# Mutating a nanobody against nuclear transport factor 2

The surface this nanobody covered on nuclear transport factor 2 was mostly one face of a helix near the N-terminus, together with a neighboring strand and nearby loops. It mixed hydrophobic side chains with histidines, glutamines and a few charged residues.

Target sequence: MGDKPIWEHIGSSFIQHYYQLFDNDRTQLGAIYIDASCLTWEGQQFQGKAAIVEKLSSLPFQKIQHSIMAQDHQPTPDSCIISMAVGQLKVDEDPIMGFHQMFLLKNINDAWVCTNDMFRLALHNFG

Starting nanobody: QVQLQESGGGLVQAGGSLRLSCAASGNTSILYSMGWYRQAPGKEREFVAAIDLDGSTTYADSVKGRFTISRDNAKNTVYLQMNSLKPEDTAVYYCASLLQHYWGQGTQVTVSS

A model of the two together, with the target as the first chain:
Amino acid sequence: MGDKPIWEHIGSSFIQHYYQLFDNDRTQLGAIYIDASCLTWEGQQFQGKAAIVEKLSSLPFQKIQHSIMAQDHQPTPDSCIISMAVGQLKVDEDPIMGFHQMFLLKNINDAWVCTNDMFRLALHNFG
Amino acid sequence: QVQLQESGGGLVQAGGSLRLSCAASGNTSILYSMGWYRQAPGKEREFVAAIDLDGSTTYADSVKGRFTISRDNAKNTVYLQMNSLKPEDTAVYYCASLLQHYWGQGTQVTVSS
Repeated sequence: MGDKPIWEHIGSSFIQHYYQLFDNDRTQLGAIYIDASCLTWEGQQFQGKAAIVEKLSSLPFQKIQHSIMAQDHQPTPDSCIISMAVGQLKVDEDPIMGFHQMFLLKNINDAWVCTNDMFRLALHNFG
Repeated sequence: QVQLQESGGGLVQAGGSLRLSCAASGNTSILYSMGWYRQAPGKEREFVAAIDLDGSTTYADSVKGRFTISRDNAKNTVYLQMNSLKPEDTAVYYCASLLQHYWGQGTQVTVSS
């Protein structure tokens, strides 16, 4: 097992933490966003921690489980981290669906927070 | 709440070895990648080593080949094996979670020439 870049440790920890919170109690996701954060959910934008948590809390399902199949992480020139997750999710008793989600992570006050978040379901893949 | 407690520091002669431990308690299910940092008097805190849940590691260049980070997930404990210690390794060593900024209280390591 070779040396793993530090941004991969941080990015993978964020992804694990994010989906653990999301799947168990998404009302707790406010701690990972800030007032400057922006979420794009299936093309619709939500600005700020309060609007983001309200959107995520209002999603119309009782149970969800994300399964992460792949993730990629990149450092940015200004010391942020881009993290991308690709996987599957199961909502209630619905068929499993694919998804993609990208996060921009920034270290603020000695904590990594998400400042940008883009989510899409993977409808009708290219391949 | 998560609490981190370091132990195993002390005084050692140059060339010697020490093994630090970091025991986690509380809501440890939110801990993922863990690391060691150190701070010498009058200097900034600096990264030493990190380890994720699957055992992948990262080391600062100044400690590669001399220090080994490991973890025992069943015990919620992270270790730092420090070999071939140099006076330059003298510092307070801190255990931390990389994502959430939980920090231990620190343990003093002093390497005498």

All structures and binding outcomes described here were computed, not measured. Each mutant was made from, and compared with, the best design up to that point, called the parent sequence.

## Phenylalanine in place of Tyr32

In the binder's first binding loop, CDR1, Tyr32 lay against target Ser13, Gln16 and His17 and hydrogen-bonded to His17 and Gln20. With phenylalanine there, predicted binding was essentially unchanged, and the mutation was not kept.

The new ring touched target Gln16, His17 and Gln20 without those bonds. Binder Ser33 also lost hydrogen bonds while Ser29 gained one, so gains and losses may have balanced.

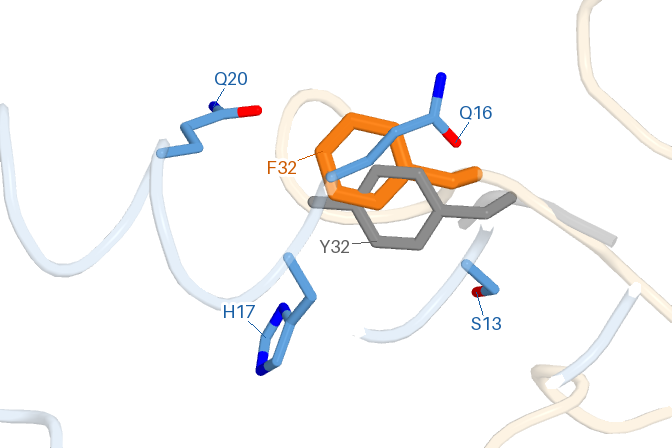
Phenylalanine (orange) in place of Tyr32 (gray), with target Ser13, Gln16, His17 and Gln20 in blue. Throughout, dashed lines are the polar contacts of just the one model drawn; some don't hold up in repeat predictions, and the text doesn't count them.

## Phenylalanine in place of Leu99

Binder Leu99, in CDR3, nestled against target Ser13, Phe14 and His17 and formed a backbone-to-backbone hydrogen bond with Trp112. Phenylalanine here was expected to reduce affinity, so leucine stayed.

The ring touched the same residues, but the backbone bond disappeared and the binder shifted, losing some CDR1 contacts. It was probably too bulky to sit as leucine had.

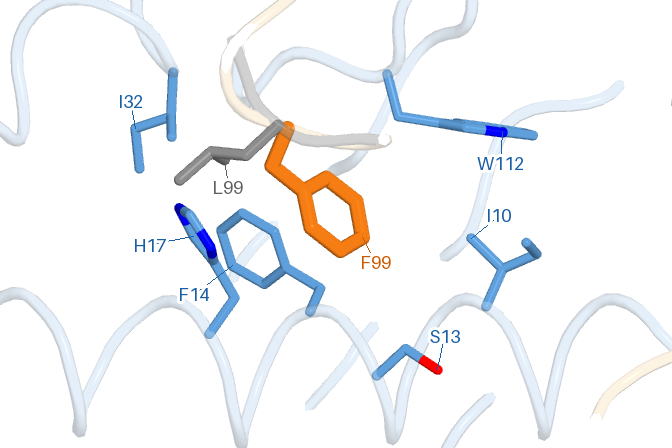
Phenylalanine in place of Leu99 near target Phe14, His17 and Trp112, with the old binder laid onto the new pose.

## Leucine in place of Ile30, alanine in place of Thr57, glycine in place of Gln100

Binder Ile30 rested on target His17, which binder Gln100 only grazed. In CDR2, Thr57 shared a backbone hydrogen bond with target Lys4. Together, the three mutations were expected to enhance affinity, and this mutant became the parent sequence.

The new residues made only glancing contacts, but binder His101 gained a hydrogen bond to the backbone of target Trp112. The loops may have settled more favorably, though no single mutation could be credited.

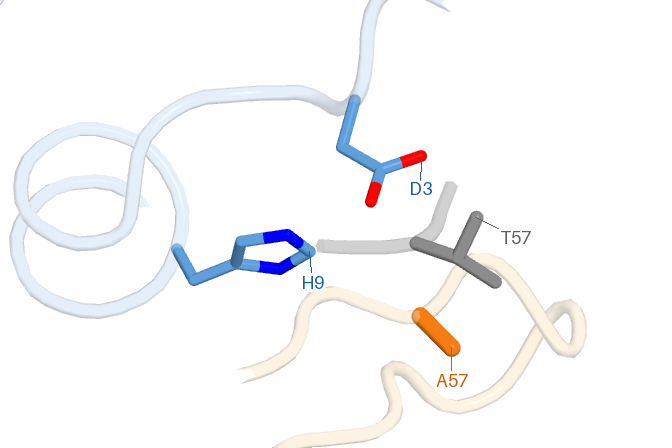
Alanine in place of Thr57, with target Asp3 and His9.

## Aspartate in place of Ser33

In the new parent sequence, Ser33 of CDR1 only brushed target His9 and Ser13. Aspartate left predicted binding about the same and was not adopted.

It packed against target Ser13, while binder Asp52 lost its hydrogen bond to target His9, perhaps an even trade.

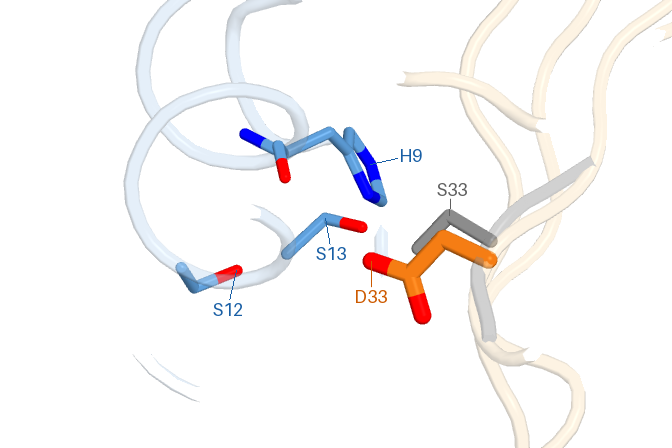
Aspartate in place of Ser33, with target His9, Ser12 and Ser13.

## Tyrosine in place of Ala50

The binder's small Ala50, in CDR2, scarcely reached target Ile6. Tyrosine was predicted to diminish binding and was dropped.

Its ring did settle on target Ile6, but binder Phe47 lost its own contact there, and binder Thr58 lost contacts with target Lys4 and His9. The added bulk seemed to displace its neighbors.

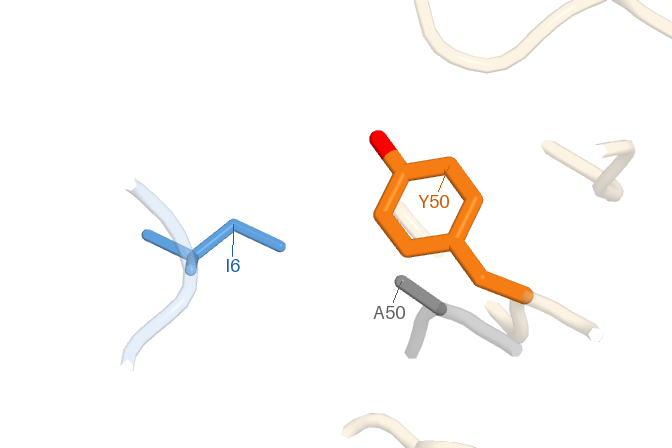
Tyrosine in place of Ala50, with target Ile6.

## Asparagine in place of Leu98

Leu98 in CDR3 covered target Ile6, His9 and Ile10. With asparagine, predicted binding was greatly reduced, and the parent sequence stood.

The mutant could not be placed reliably on the target. A likely explanation was that a polar amide, which needs hydrogen-bond partners when buried, suited a patch of isoleucines poorly.

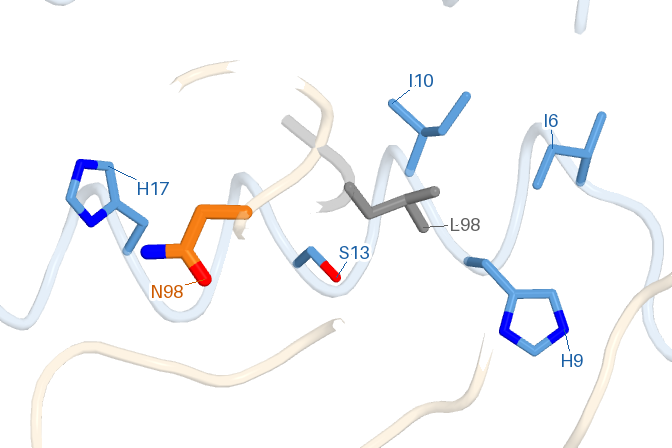
Asparagine in place of Leu98, overlaid on the parent's pose near target Ile6, His9 and Ile10.

## Lysine in place of Ser29

Binder Ser29, in CDR1, made only faint contact with target Gln20. Lysine was expected neither to help nor to hurt, and was left behind.

It touched that glutamine just as lightly, suggesting that the new charge found no partner at this edge of the interface.

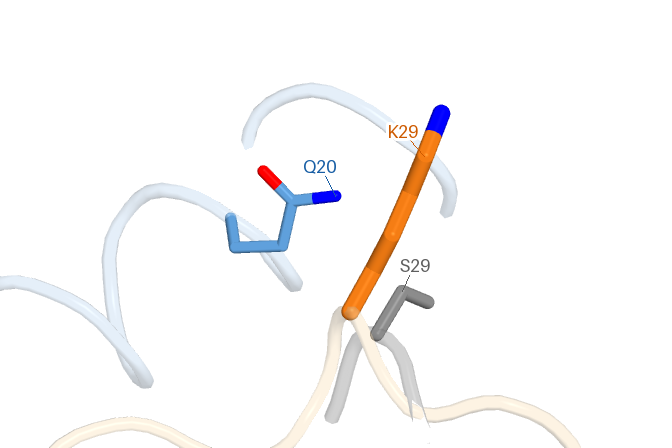
Lysine in place of Ser29, with target Gln20.

## Arginine in place of Tyr32, serine in place of Ala50, proline in place of Leu99

Binder Tyr32 lay across target Gln16, His17 and Gln20, and binder Ala50 grazed target Ile6. Binder Leu99 bridged the target's helix and the backbone of its Trp112. The combination was expected to reduce affinity sharply and was discarded.

No dependable binding arrangement emerged. Proline lacks a backbone NH and might have disrupted the pairing with target Trp112, but the other mutations could also have contributed.

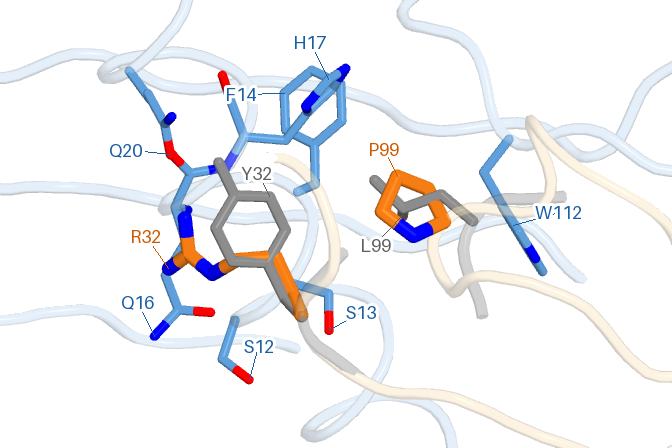
Proline in place of Leu99 and arginine in place of Tyr32, overlaid on the parent's pose near target Gln16, His17 and Trp112.

## Valine in place of Leu99

This mutation shortened binder Leu99, which contacted target Ser13, Phe14 and His17 and bonded to the backbone of Trp112. Valine was expected to hurt, and leucine was retained.

Valine preserved all those interactions, so the contacts did not explain the loss. Its shorter, branched side chain may have filled the space less snugly.

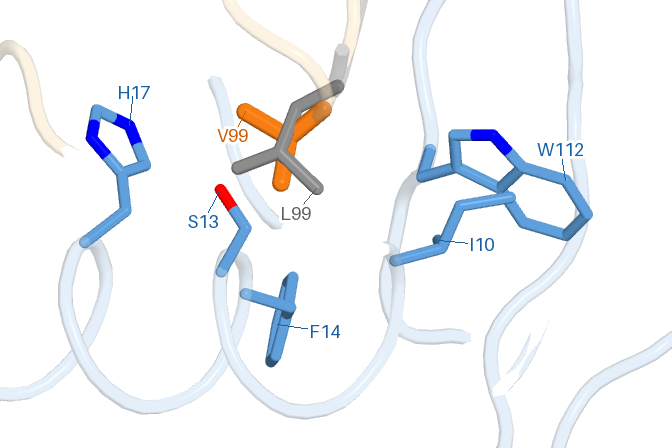
Valine in place of Leu99, with target Ser13, Phe14, His17 and Trp112.

## Phenylalanine in place of Leu30, glycine in place of Asp52 and of Tyr59

Binder Leu30 skimmed target His17 and Gln20. In CDR2, Asp52 formed a salt bridge with target Lys4 and a hydrogen bond with His9, while binder Tyr59 had no lasting contact. Predicted binding was roughly unchanged, and none of the mutations went forward.

Binder Phe30 pressed against target His17, Gln20 and Leu21, whereas binder Gly52 gave up the salt bridge and hydrogen bond. Better packing in one loop may have offset losses in the other.

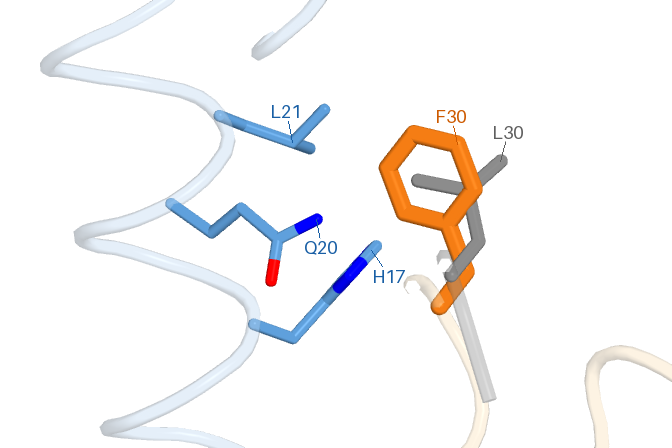
Phenylalanine in place of Leu30, with target His17, Gln20 and Leu21.

## Phenylalanine in place of Tyr32, in a different background

With Leu30, Ala57 and Gly100 in the binder, Tyr32 rested on target Gln16, His17 and Gln20 without its original hydrogen bonds. Phenylalanine was predicted to boost binding and entered the parent sequence.

The ring kept its partners, binder Ser33 regained a backbone hydrogen bond to target Ser13, and binder Leu99 added packing with target Ile10 and Trp112. Removing the hydroxyl had been neutral while tyrosine was hydrogen-bonded. It plausibly became favorable once that group had no partner on the target.

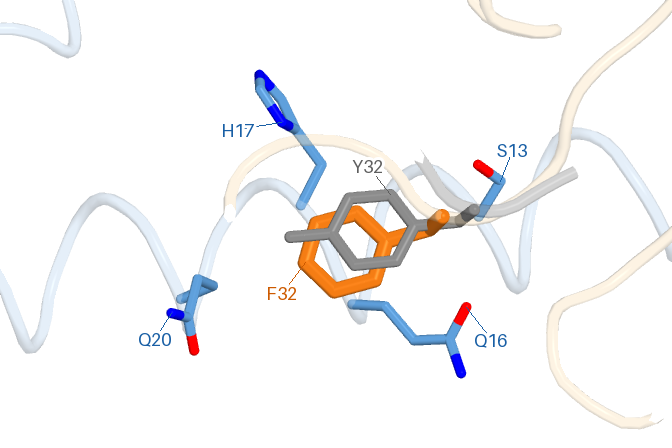
Phenylalanine in place of Tyr32, with target Ser13, Gln16, His17 and Gln20.

## Threonine in place of Ser33, leucine in place of Asp52, phenylalanine in place of Tyr102

Binder Ser33 bonded through its backbone to target Ser13, binder Asp52 engaged target Lys4 and His9, and Tyr102 in CDR3 lightly touched target His17. These mutations were predicted to diminish binding severely and were rejected.

The complex was too uncertain to read contacts from. Loss of the salt bridge alone seemed an incomplete explanation, since the mutant carrying Gly52 had tolerated it. Leucine's hydrophobic bulk or either companion mutation might have been responsible.

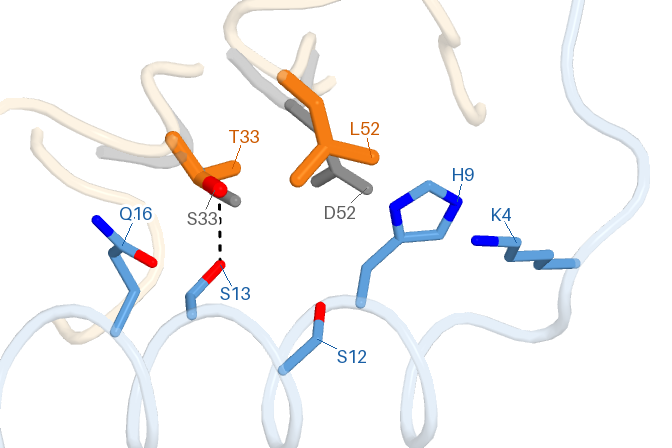
Leucine in place of Asp52 and threonine in place of Ser33, with target Lys4, His9 and Ser13.

## Valine in place of Thr58

Thr58 in CDR2 leaned on target His9, having lost its hydrogen bond to the target's Lys4 backbone when the binder acquired Phe32. Predicted binding was improved with valine, which was carried forward.

Valine touched the same histidine, and no new contact accounted for the gain. It has threonine's shape with a methyl for the hydroxyl, so it may have been less costly to bury.

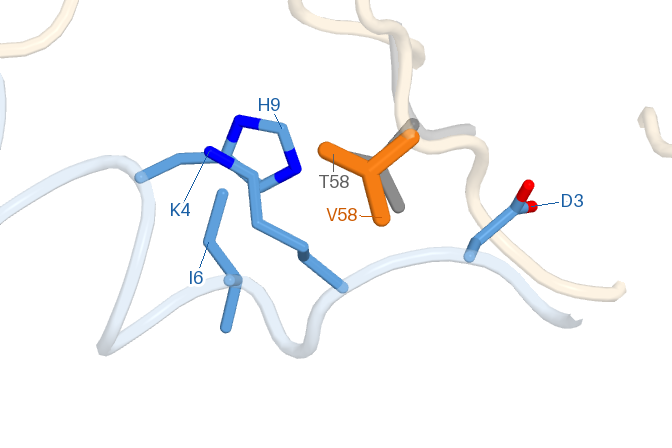
Valine in place of Thr58, with target Lys4, Ile6 and His9.

## Threonine in place of Ser29

Binder Ser29 still sat just within reach of target Gln20. Threonine was expected to leave affinity about where it was, so serine remained.

The contact stayed marginal, and the extra methyl group apparently had nothing to pack against.

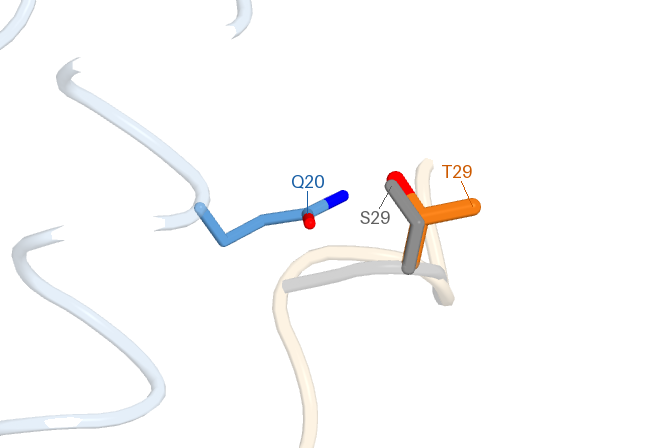
Threonine in place of Ser29, with target Gln20.

## Isoleucine in place of Thr28

Thr28 in CDR1 had no consistent contact with the target. Isoleucine made little difference to predicted binding and was not kept.

It found no steady partner either, probably because this position lay outside the interface.

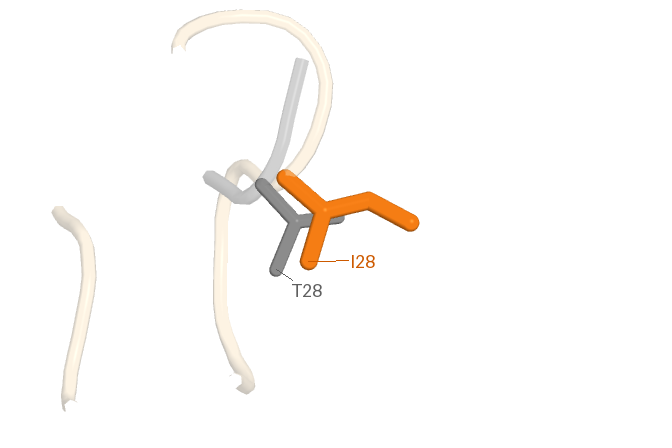
Isoleucine in place of Thr28, with no target residue close enough to draw.

## Asparagine in place of His101

Binder His101, in CDR3, hydrogen-bonded to the backbone of target Trp112. With asparagine, predicted binding held about level, and the parent sequence kept histidine.

Asparagine lost that bond and only grazed target His17, while the backbone of binder Ser29 gained a bond to target Gln20. The original bond was perhaps minor, or its loss was compensated.

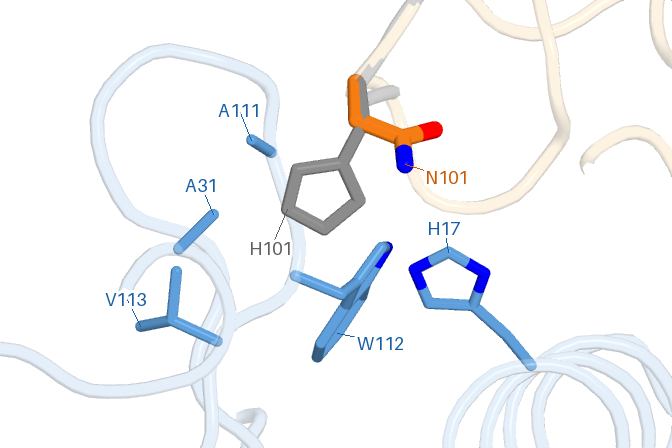
Asparagine in place of His101, with target His17, Ala111 and Trp112.

## Aspartate in place of Ser33, in a different background

In a binder now carrying Phe32 and Val58, Ser33 made a backbone hydrogen bond to target Ser13. Aspartate was expected to enhance affinity, and this mutant became the parent sequence.

Asp33 kept that bond, packed against target Ser13 and hydrogen-bonded to target His9, as binder Asp52 lost its bond to that histidine. The earlier aspartate mutant had suffered the same loss without a replacement, which may explain the different outcomes. Binder Ser29 and Tyr102 also gained hydrogen bonds, to target Gln20 and His17 respectively.

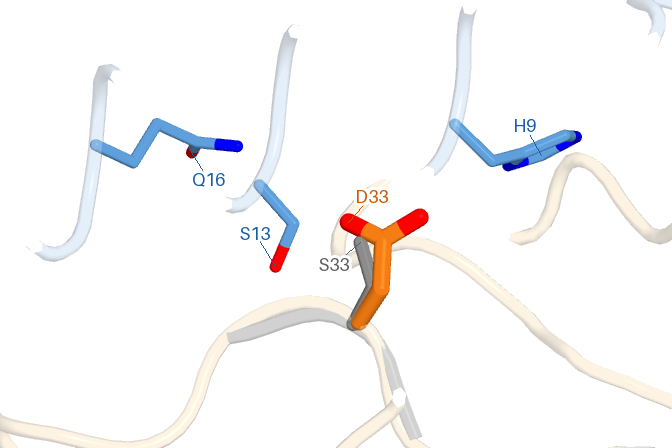
Aspartate in place of Ser33, with target His9, Ser13 and Gln16.

## The resulting design and the target's preferences

That last mutant was the best design overall: QVQLQESGGGLVQAGGSLRLSCAASGNTSLLFDMGWYRQAPGKEREFVAAIDLDGSAVYADSVKGRFTISRDNAKNTVYLQMNSLKPEDTAVYYCASLLGHYWGQGTQVTVSS

It differed from the start by Leu30, Phe32, Asp33, Ala57, Val58 and Gly100. Its predicted binding was greatly improved, and its interface was modelled with confidence.

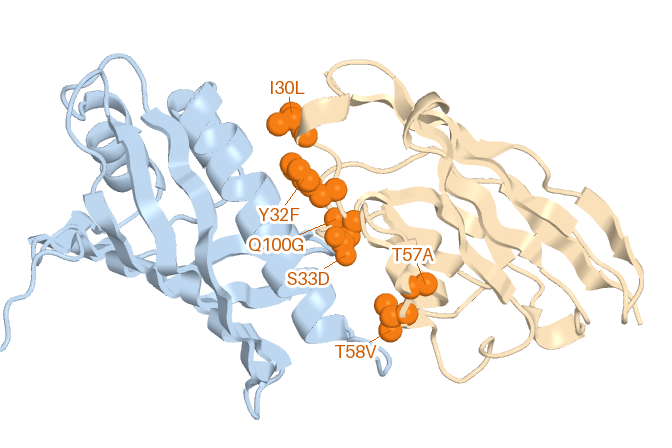
The final complex, with the target pale blue, the binder pale orange and side chains that differ from the start as orange spheres.

The predictions favored a hydrophobic center in CDR3, with binder Leu98 over target His9 and Ile10, and binder Leu99 between the target's helix and its Trp112. Leucine did better than asparagine at 98 and better than phenylalanine or valine at 99, so both polarity and fit appeared to matter.

Around that center, they favored phenylalanine at binder position 32 against target Gln16, His17 and Gln20, valine at 58 against target Ile6 and His9, and aspartate at 33 bonding to target His9. Phe32 and Asp33 were expected to help only after other mutations had accumulated. Salt bridges from binder Asp52 to target Lys4 and from binder Arg45 to target Asp110 flanked the modelled interface, though neither was tested alone.

Single mutations at binder positions 28, 29 and 101 offered no predicted gain. The changes the predictions argued against were a polar residue at 98, a larger or smaller side chain at 99, and a bulky ring at 50, where binder Phe47 already covered target Ile6.